Minibinder variants against RecO

A lone tryptophan stands out among the arginines and leucines of this site on RecO, a DNA repair protein from an Acidobacteriota bacterium. The site spans strands, loops and a helical segment, and the starting design was a helical minibinder of 64 residues.

Target sequence: MFCGAGLPAAGGRRADKPMPVRESEALILRSFPLGEADRLVSFLSRSAGRMRGVASGARRTKSRFGSTLEPFSYVRMWFYERETRELVRINQCELVESFLDVQRDYAVTLALALVSEVTEAVLGEHEVAEPNFRLLLLIARAIKAGAKLPLALAYFAFWTVRLGGWMPALDRCSRCGAALTDRASMARSGLFCANCTLPGQRAISQEALQLARRMAAEKLEQLMKGDLSSTPVVEVKDHMLNLIDPCPWSRALSRGLRTAQPPPRGRAVRRKSQPAVQAPSASSDT

Starting binder: SELSQIRDFLREGDISPYTALDLVEYVVKDMSDEERKKAFEASGLLDELPKEIVKEIRDNYLNQ

Predicted structure:
């Protein structure tokens, strides 16, 4: 048969051809009904980054997807992109690990919804983010293994900030280089000792700062063994979430979770030139 | 309606106009020409989209 010979472009998107089928491990972030039979799915692909796709037929009673599209399902997914389209077509999912049982506790459901919302806010679509994938899986598995939700959320928030490049050095004042041995303040511009603190910067306790340093150095399983006071745990979480979204109106992230509505699209500001850091691995590495 | 669902996603900032265009394909793929005309008119979706996206929908799905 004839090969195409320099055909003129037809123009418009109807001329696009599908890309080959791809296979990847994925974590389902959100899933929405679409029409009578389909679902719109937001997911984090281990190999392809944060993506959205359509799962045709997913809402039928004999759906080939079964329960694989439930939030935070860990799946092997087959999908294909179309060259000028934003949505992929999800062909098949195979369940690797379910977190549905732990989500019978609605506090866990809300915590994992926060994790999904923050992840969607900080990651650009189609950018590979394998360290973030490992972090999400670590958090879900820790919760399944009995981690207290405040600690799991604080650890998630800490590593999200660090992987995003927003984490200031935790051991020295960003202005004068002094060791941080008393009252300090944290902002996106850095971490400041009592003498260098500016108005409007948020104070961080020494207990919270010490906990943040431990999160940089220790596995989550080790932190789970401790009898940590809830105050510094919540304080770390709140400071880290503020670094992700410092705008006061952004508290809608929390409100969106309570209503179970899709969050507004946002774009996190990344610090240029910070080197990437590796996400912590699950201790079992199995 | 299903097109009203896309309009609501768009109004809430959950999708871009180009994502809305992609979703139209999945929603209208099994509709007749007459069903499509009625669905678009009933939803008001075209009123919420940039002119270039509306033109593409008319060309591809409404035969206009």
């Amino acid at each position: 048969m004839f090969c195409g010979a320099g055909l003129p472009a037809a123009g418009g998107r109807r001329a696009d051809k599908p890309m080959p089928v791809r296979e990847s491990e994925a974590l389902i972030l959100r899933s929405f009904p679409l029409g009578e039979a389909d679902r719109l799915v937001s997911f984090l692909s281990r190999s392809a980054g944060r993506m959205r796709g359509v799962a045709s037929g997913a809402r039928r009673t004999k759906s080939r997807f079964g329960s694989t599209l439930e939030p935070f399902s860990y799946v092997r997914m087959w999908f294909y992109e179309r060259e000028t389209r934003e949505l992929v077509r999800i062909n098949q999912c195979e369940l690797v690990e379910s977190f549905l049982d732990v989500q019978r506790d609605y506090a866990v459901t809300l915590a994992l919804a926060l994790v999904s919302e923050v992840t969607e806010a900080v990651l650009g679509e189609h950018e590979v983010a394998e360290p973030n994938f490992r972090l999400l899986l670590l958090i879900a598995r820790a919760i399944k293994a009995g981690a207290k939700l405040p600690l799991a959320l604080a650890y998630f928030a800490f590593w999200t900030v660090r992987l995003g490049g927003w984490m200031p050095a935790l051991d020295r004042c960003s202005r004068c280089g002094a060791a941080l041995t008393d009252r300090a303040s944290m902002a996106r511009s850095g971490l400041f000792c009592a003498n260098c603190t500016l108005p409007g910067q948020r104070a961080i306790s020494q207990e919270a700062l010490q906990l943040a340093r431990r999160m940089a150095a220790e596995k989550l399983e080790q932190l789970m063994k401790g009898d940590l006071s809830s105050t510094p745990v919540v304080e770390v979480k709140d400071h880290m979430l503020n670094l992700i979204d410092p705008c006061p109106w952004s508290r809608a992230l929390s409100r969106g979770l309570r209503t179970a509505q899709p969050p507004p699209r946002g774009r996190a500001v990344r610090r240029k030139s910070q080197p990437a850091v590796q996400a912590p691995s699950a201790s079992s590495d199995t | 309606s299903e097109l009203s669902q896309i309009r609501d996603f768009l109004r809430e900032g959950d999708i871009s106009p180009y994502t809305a265009l992609d979703l139209v394909e999945y929603v209208v793929k099994d509709m007749s020409d007459e069903e499509r005309k009625k669905a678009f008119e009933a939803s008001g979706l075209l009123d919420e989209l940039p002119k270039e996206i509306v033109k593409e929908i008319r060309d591809n799905y409404l035969n206009q």

All structures and outcomes here were computed, and none was confirmed by experiment. Each variant was made from the best design so far, called the reference, and compared with it. Mutations always refer to the binder.

1. N60G removed the side chain of an asparagine in helix 4 that had no consistent contact with the target. With it in place, the binder was predicted to bind about as before, and the reference stayed. The pose shifted and the glycine only grazed target G12, suggesting that the asparagine had contributed little.

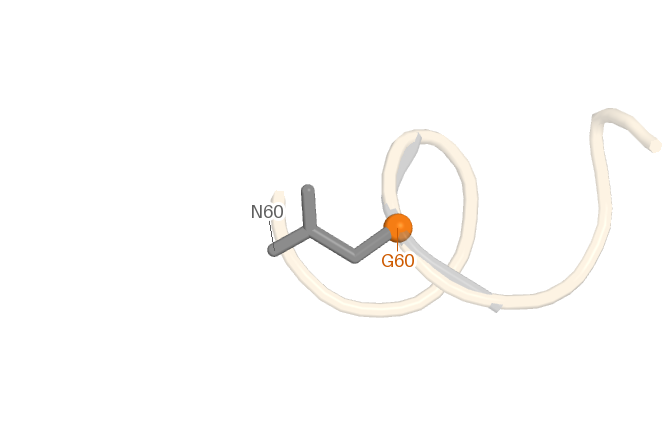
N60G, with the old binder overlaid on the new pose and no target residue near enough to draw; close-ups show old side chains in gray, new ones in orange and target residues in blue. Each close-up shows one of several predicted models, with close polar atoms joined by dashes; some don't hold up in repeat predictions, and the text doesn't count them.

2. L23R replaced a helix 2 leucine that rested against target L34, L40 and L87. The predicted verdict was destabilizing for binding, and the mutation was dropped. The variant could not be placed reliably on the target. A charged side chain was probably a poor match for this leucine patch, where it would lose water without an easy way to compensate.

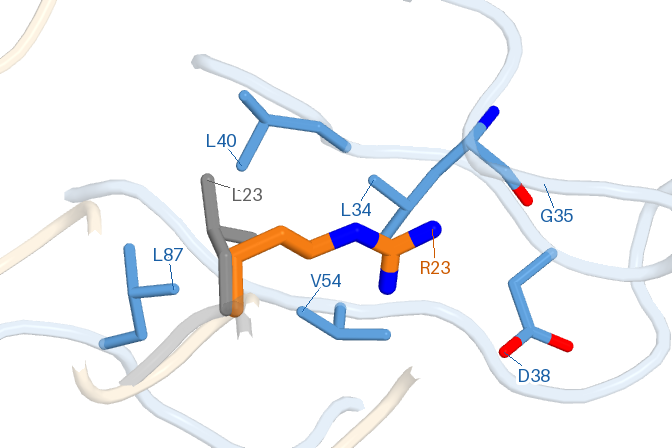
L23R overlaid on the earlier pose, near target L34, D38, L40, V54 and L87.

3. L23Y and K29Y put tyrosines at the same leucine and at a helix 2 lysine that formed a salt bridge with target D38. What the pair produced was far weaker predicted binding, and neither was kept. Again the binding pose was uncertain. Both replacements of L23 were larger and more polar than leucine, so crowding of the patch was plausible, although the loss of the lysine's charge may also have mattered.

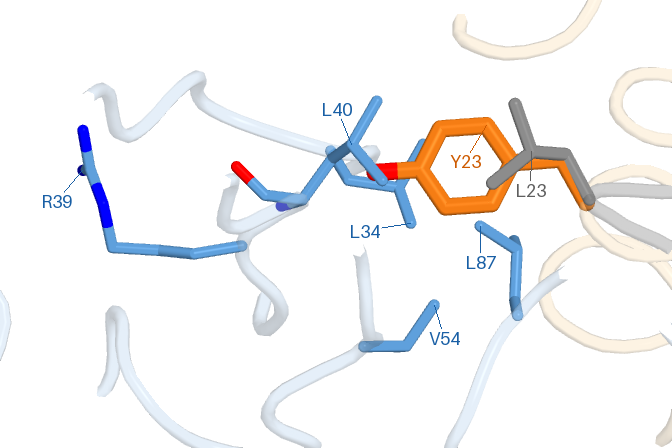
L23Y overlaid on the earlier pose, near target L34, L40, V54 and L87.

4. S16N changed a loop serine that hydrogen bonded to target E86, and D33L changed a helix 3 aspartate with no lasting target contact. With both applied, predicted binding was enhanced, and this variant became the reference. In a shifted pose, N16 hydrogen bonded to target E125, while L33 stayed clear of the target. Binder N60 now met target R13, and binder T19 gave up its hydrogen bond to target R52, its backbone bond to target E86 and its contact with target L87. The longer amide may have helped by reaching a new acidic partner, but neither mutation was tested alone.

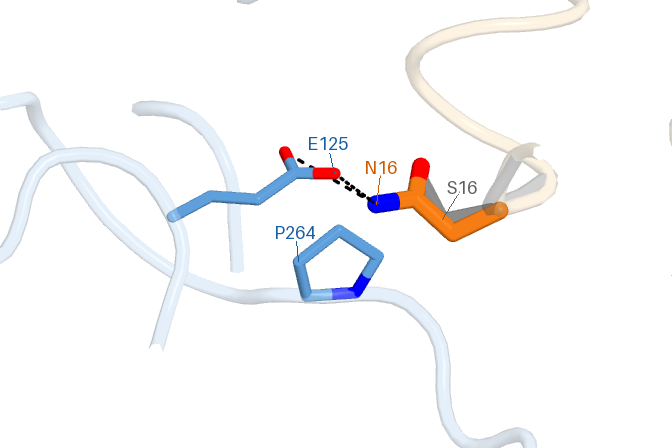
S16N near target E125 and P264, with the old binder overlaid on the new pose.

5. F9M altered a helix 1 phenylalanine that lay against target F32 and L40. It came with D22H in helix 2, where the aspartate had touched target R85 and L87, formed a salt bridge with that arginine and hydrogen bonded to the backbone of target E86 and L87. Once both were introduced, the binder was predicted to bind far more loosely, and they were discarded. No dependable pose emerged. Losing the aromatic ring, the carboxylate that held the target loop, or both could have been responsible.

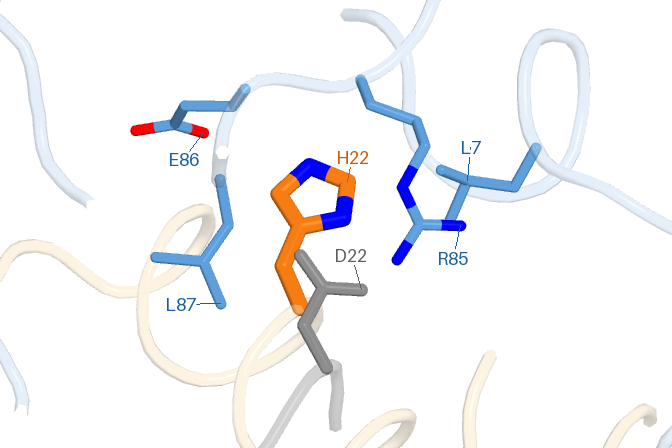
D22H near target R85, E86 and L87.

6. I15V shortened a loop isoleucine that only brushed target L40 and R52. The computed verdict was stabilizing for binding, and the variant became the reference. Valine made the same faint contacts, so the gain seemed indirect. Binder N16 added a hydrogen bond to target E86 and contact with target W249, and binder E12 formed a salt bridge with target R255, while binder D22 lost its bridge to target R85. The smaller side chain may have let the loop settle closer.

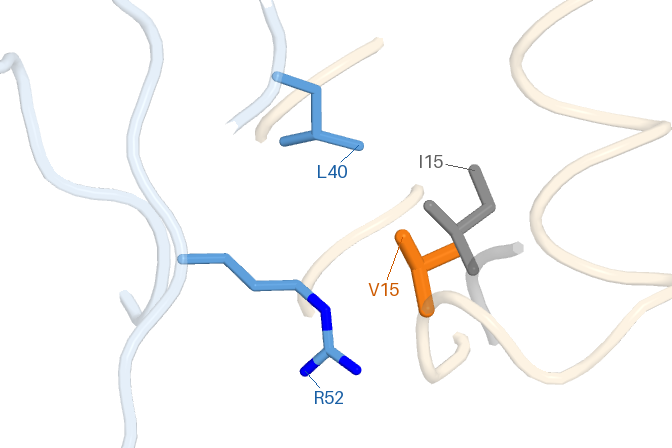
I15V beside target L40 and R52.

7. E2P replaced a glutamate at the start of helix 1 that touched target G35, and K51E reversed a charge in helix 4, away from the interface. Together they produced tighter predicted binding, and both entered the reference. P2 still touched target G35, and E51 found no regular partner. Binder Q5 gained contact with target L34 and binder D22 regained its bridge to target R85, while binder D14 lost one to target R251. Proline suits the first turn of a helix, and this one removed a charge that had started out near target E36. E51 might equally have favored an arginine-rich target from a distance.

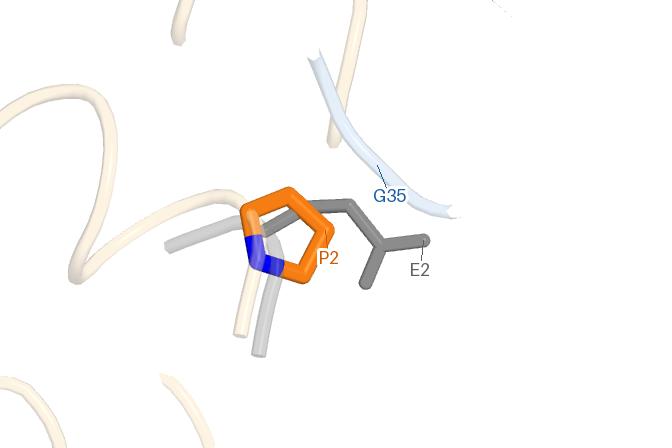
E2P beside target G35.

8. Q5D changed a helix 1 glutamine that touched target L34 and hydrogen bonded to the backbone of target G35. G13W enlarged a loop glycine that skimmed target L253 and S254. With these applied, predicted binding was reduced, and the reference was unchanged. D5 kept the glutamine's contacts, and W13 lay against target R30, F32, L40 and S42 in an altered pose. However, binder D14 lost its salt bridge to target R30 and its contact with target F32, and binder E25 lost its bridge to target R82. The tryptophan may have displaced better interactions than it made, although a cost from Q5D could not be excluded.

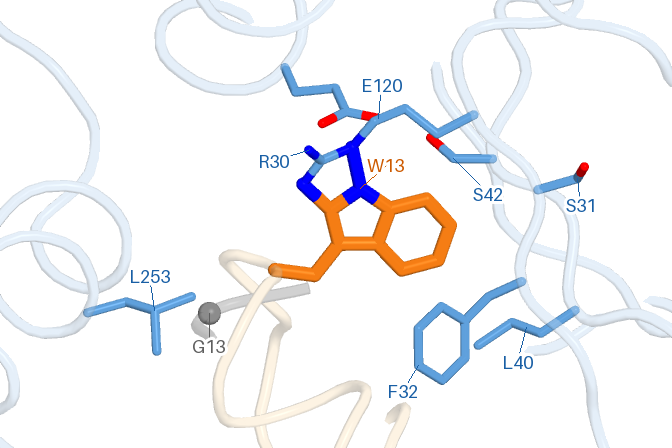
G13W near target R30, F32, L40, S42 and L253.

9. E48D shortened a loop glutamate in marginal contact with target R258. After this change, the binder was expected to bind much as before, and the reference was retained. D48 had no steady partner, binder T19 gained contact with target R52, and binder D22 lost its bridge to target R85. Position 48 was probably too peripheral for side chain length to matter much.

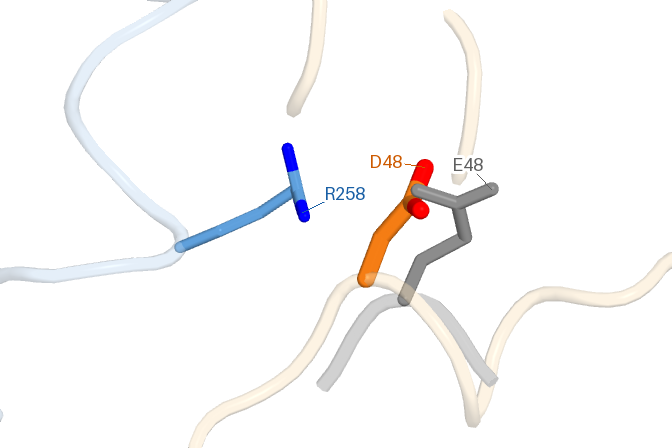
E48D near target R258.

10. E25Y replaced a helix 2 glutamate that formed salt bridges with target R82 and R85. The predicted verdict was strongly destabilizing for binding, and the mutation was not kept. The variant had no well-defined position on the target. As a single mutation, it pointed clearly to position 25, where a bulky neutral ring presumably could not stand in for a carboxylate between arginines.

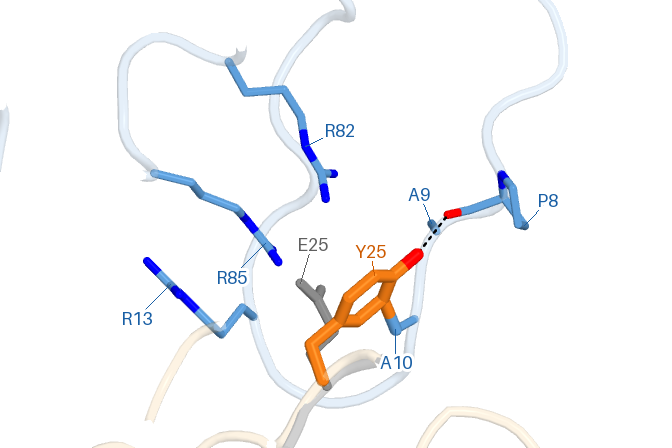
E25Y near target R13, R82 and R85.

11. N16V changed the loop asparagine that hydrogen bonded to target E86 and E125 and rested against target W249 and L253. Y18F removed the hydroxyl from a helix 2 tyrosine that touched target P262. The result was far weaker predicted binding, and both were set aside. The pose moved, V16 held no stable contact, and F18 only grazed target E86. Valine cannot donate side chain hydrogen bonds as serine and asparagine had, which offered a likely explanation, though Y18F may have shared in the loss.

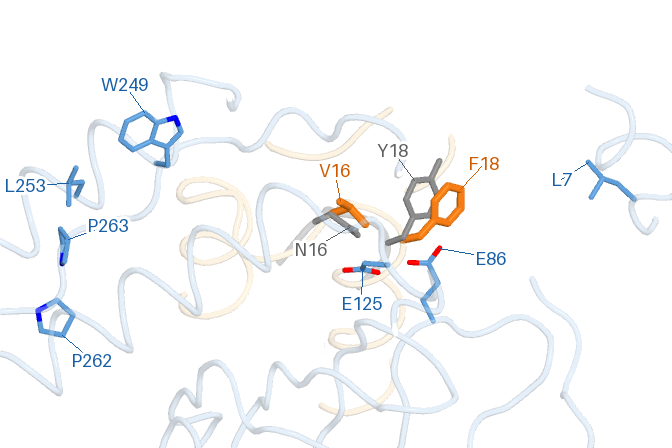
N16V and Y18F near target E86, E125, W249, L253 and P262.

12. N60E placed an acid on helix 4, where the asparagine now touched target R13. With it applied, predicted binding was roughly maintained, and the reference stood. E60 lay against target R14 without forming a salt bridge, and binder D22 lost its bridge to target R85. As with the earlier glycine, this position seemed to tolerate change.

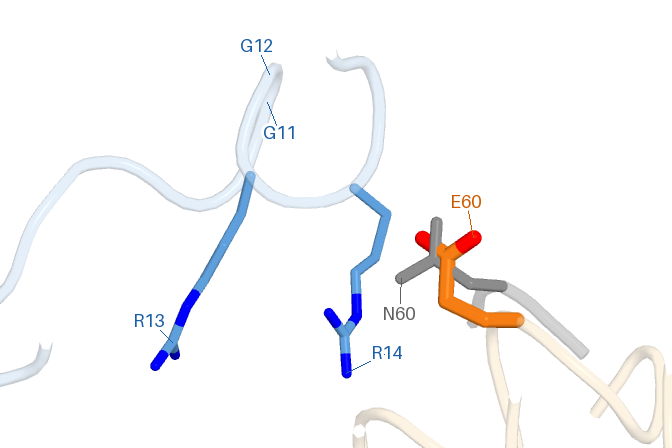
N60E beside target G11, G12, R13 and R14.

13. D14W replaced a loop aspartate that formed a salt bridge with target R30, touched target F32 and hydrogen bonded through its backbone to target R52. Y26I replaced a helix 2 tyrosine that contacted target L34, D38, V54 and R89 and hydrogen bonded to that aspartate. With both introduced, the binder was predicted to bind much more loosely, and neither was carried forward. W14 lay against target R30 and F32 without the polar bonds, and I26 reached only target V54. Binder T19 and L23 gained contacts with target L87 and L34, respectively, but binder Q5 lost target L34 and binder N16 lost its bond to target E125. Both mutations gave up polar interactions, and either could have driven the decline.

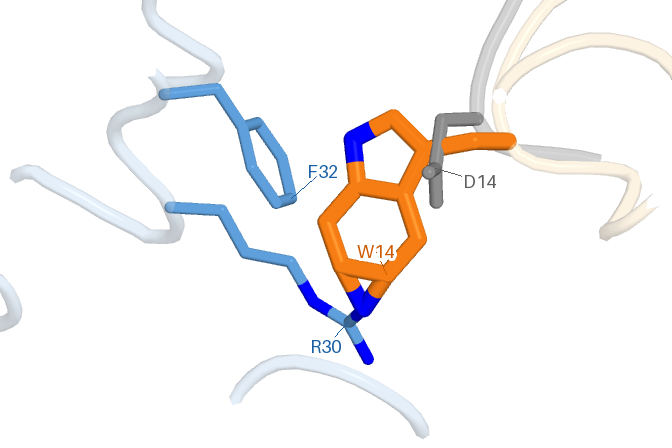
D14W beside target R30 and F32.

14. L21F in helix 2 and Y61F in helix 4 changed residues that both leaned on target R13. The computed verdict was about neutral for binding, and the reference stayed. F21 just reached target R85, and F61 had no persistent contact. Binder D22 and N60 also let go of target R13, so holding this loop arginine appeared to be dispensable.

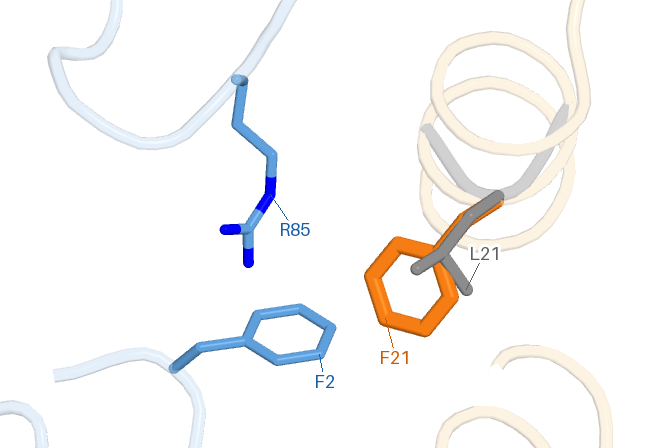
L21F near target F2 and R85, with the old binder overlaid on the new pose.

The best design overall was variant 7, which carried E2P, I15V, S16N, D33L and K51E. Its predicted binding was far better than that of the start, and its interface was modelled with confidence.

Final binder: SPLSQIRDFLREGDVNPYTALDLVEYVVKDMSLEERKKAFEASGLLDELPEEIVKEIRDNYLNQ

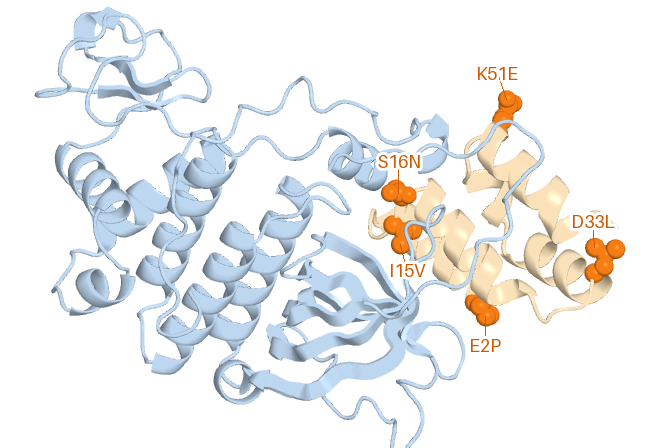
The final complex, with the target in pale blue, the binder in pale orange and side chains that differ from the start as orange spheres.

The predictions favored a hydrophobic center with well-placed polar groups around it. The clearest preferences, each from a single mutation, were for leucine at binder position 23 against target L40 and L87, glutamate at 25 between target R82 and R85, and valine over isoleucine at 15. Paired mutations gave less certain support to binder F9 against target F32 and L40, D14 at target R30, D22 along the backbone of target E86 and L87, and Y26 at target D38 and V54. They also favored a small hydrogen bond donor at binder position 16, with asparagine reaching target E86 and E125 beside target W249.

The changes to avoid, on these predictions, were charge or bulk at the leucine patch, aromatic rings in place of the interface acids, and probably a large side chain at binder position 13. Binder positions 21, 48, 60 and 61 tolerated the mutations tried, and the salt bridge from binder D22 to target R85 could be lost with little predicted cost.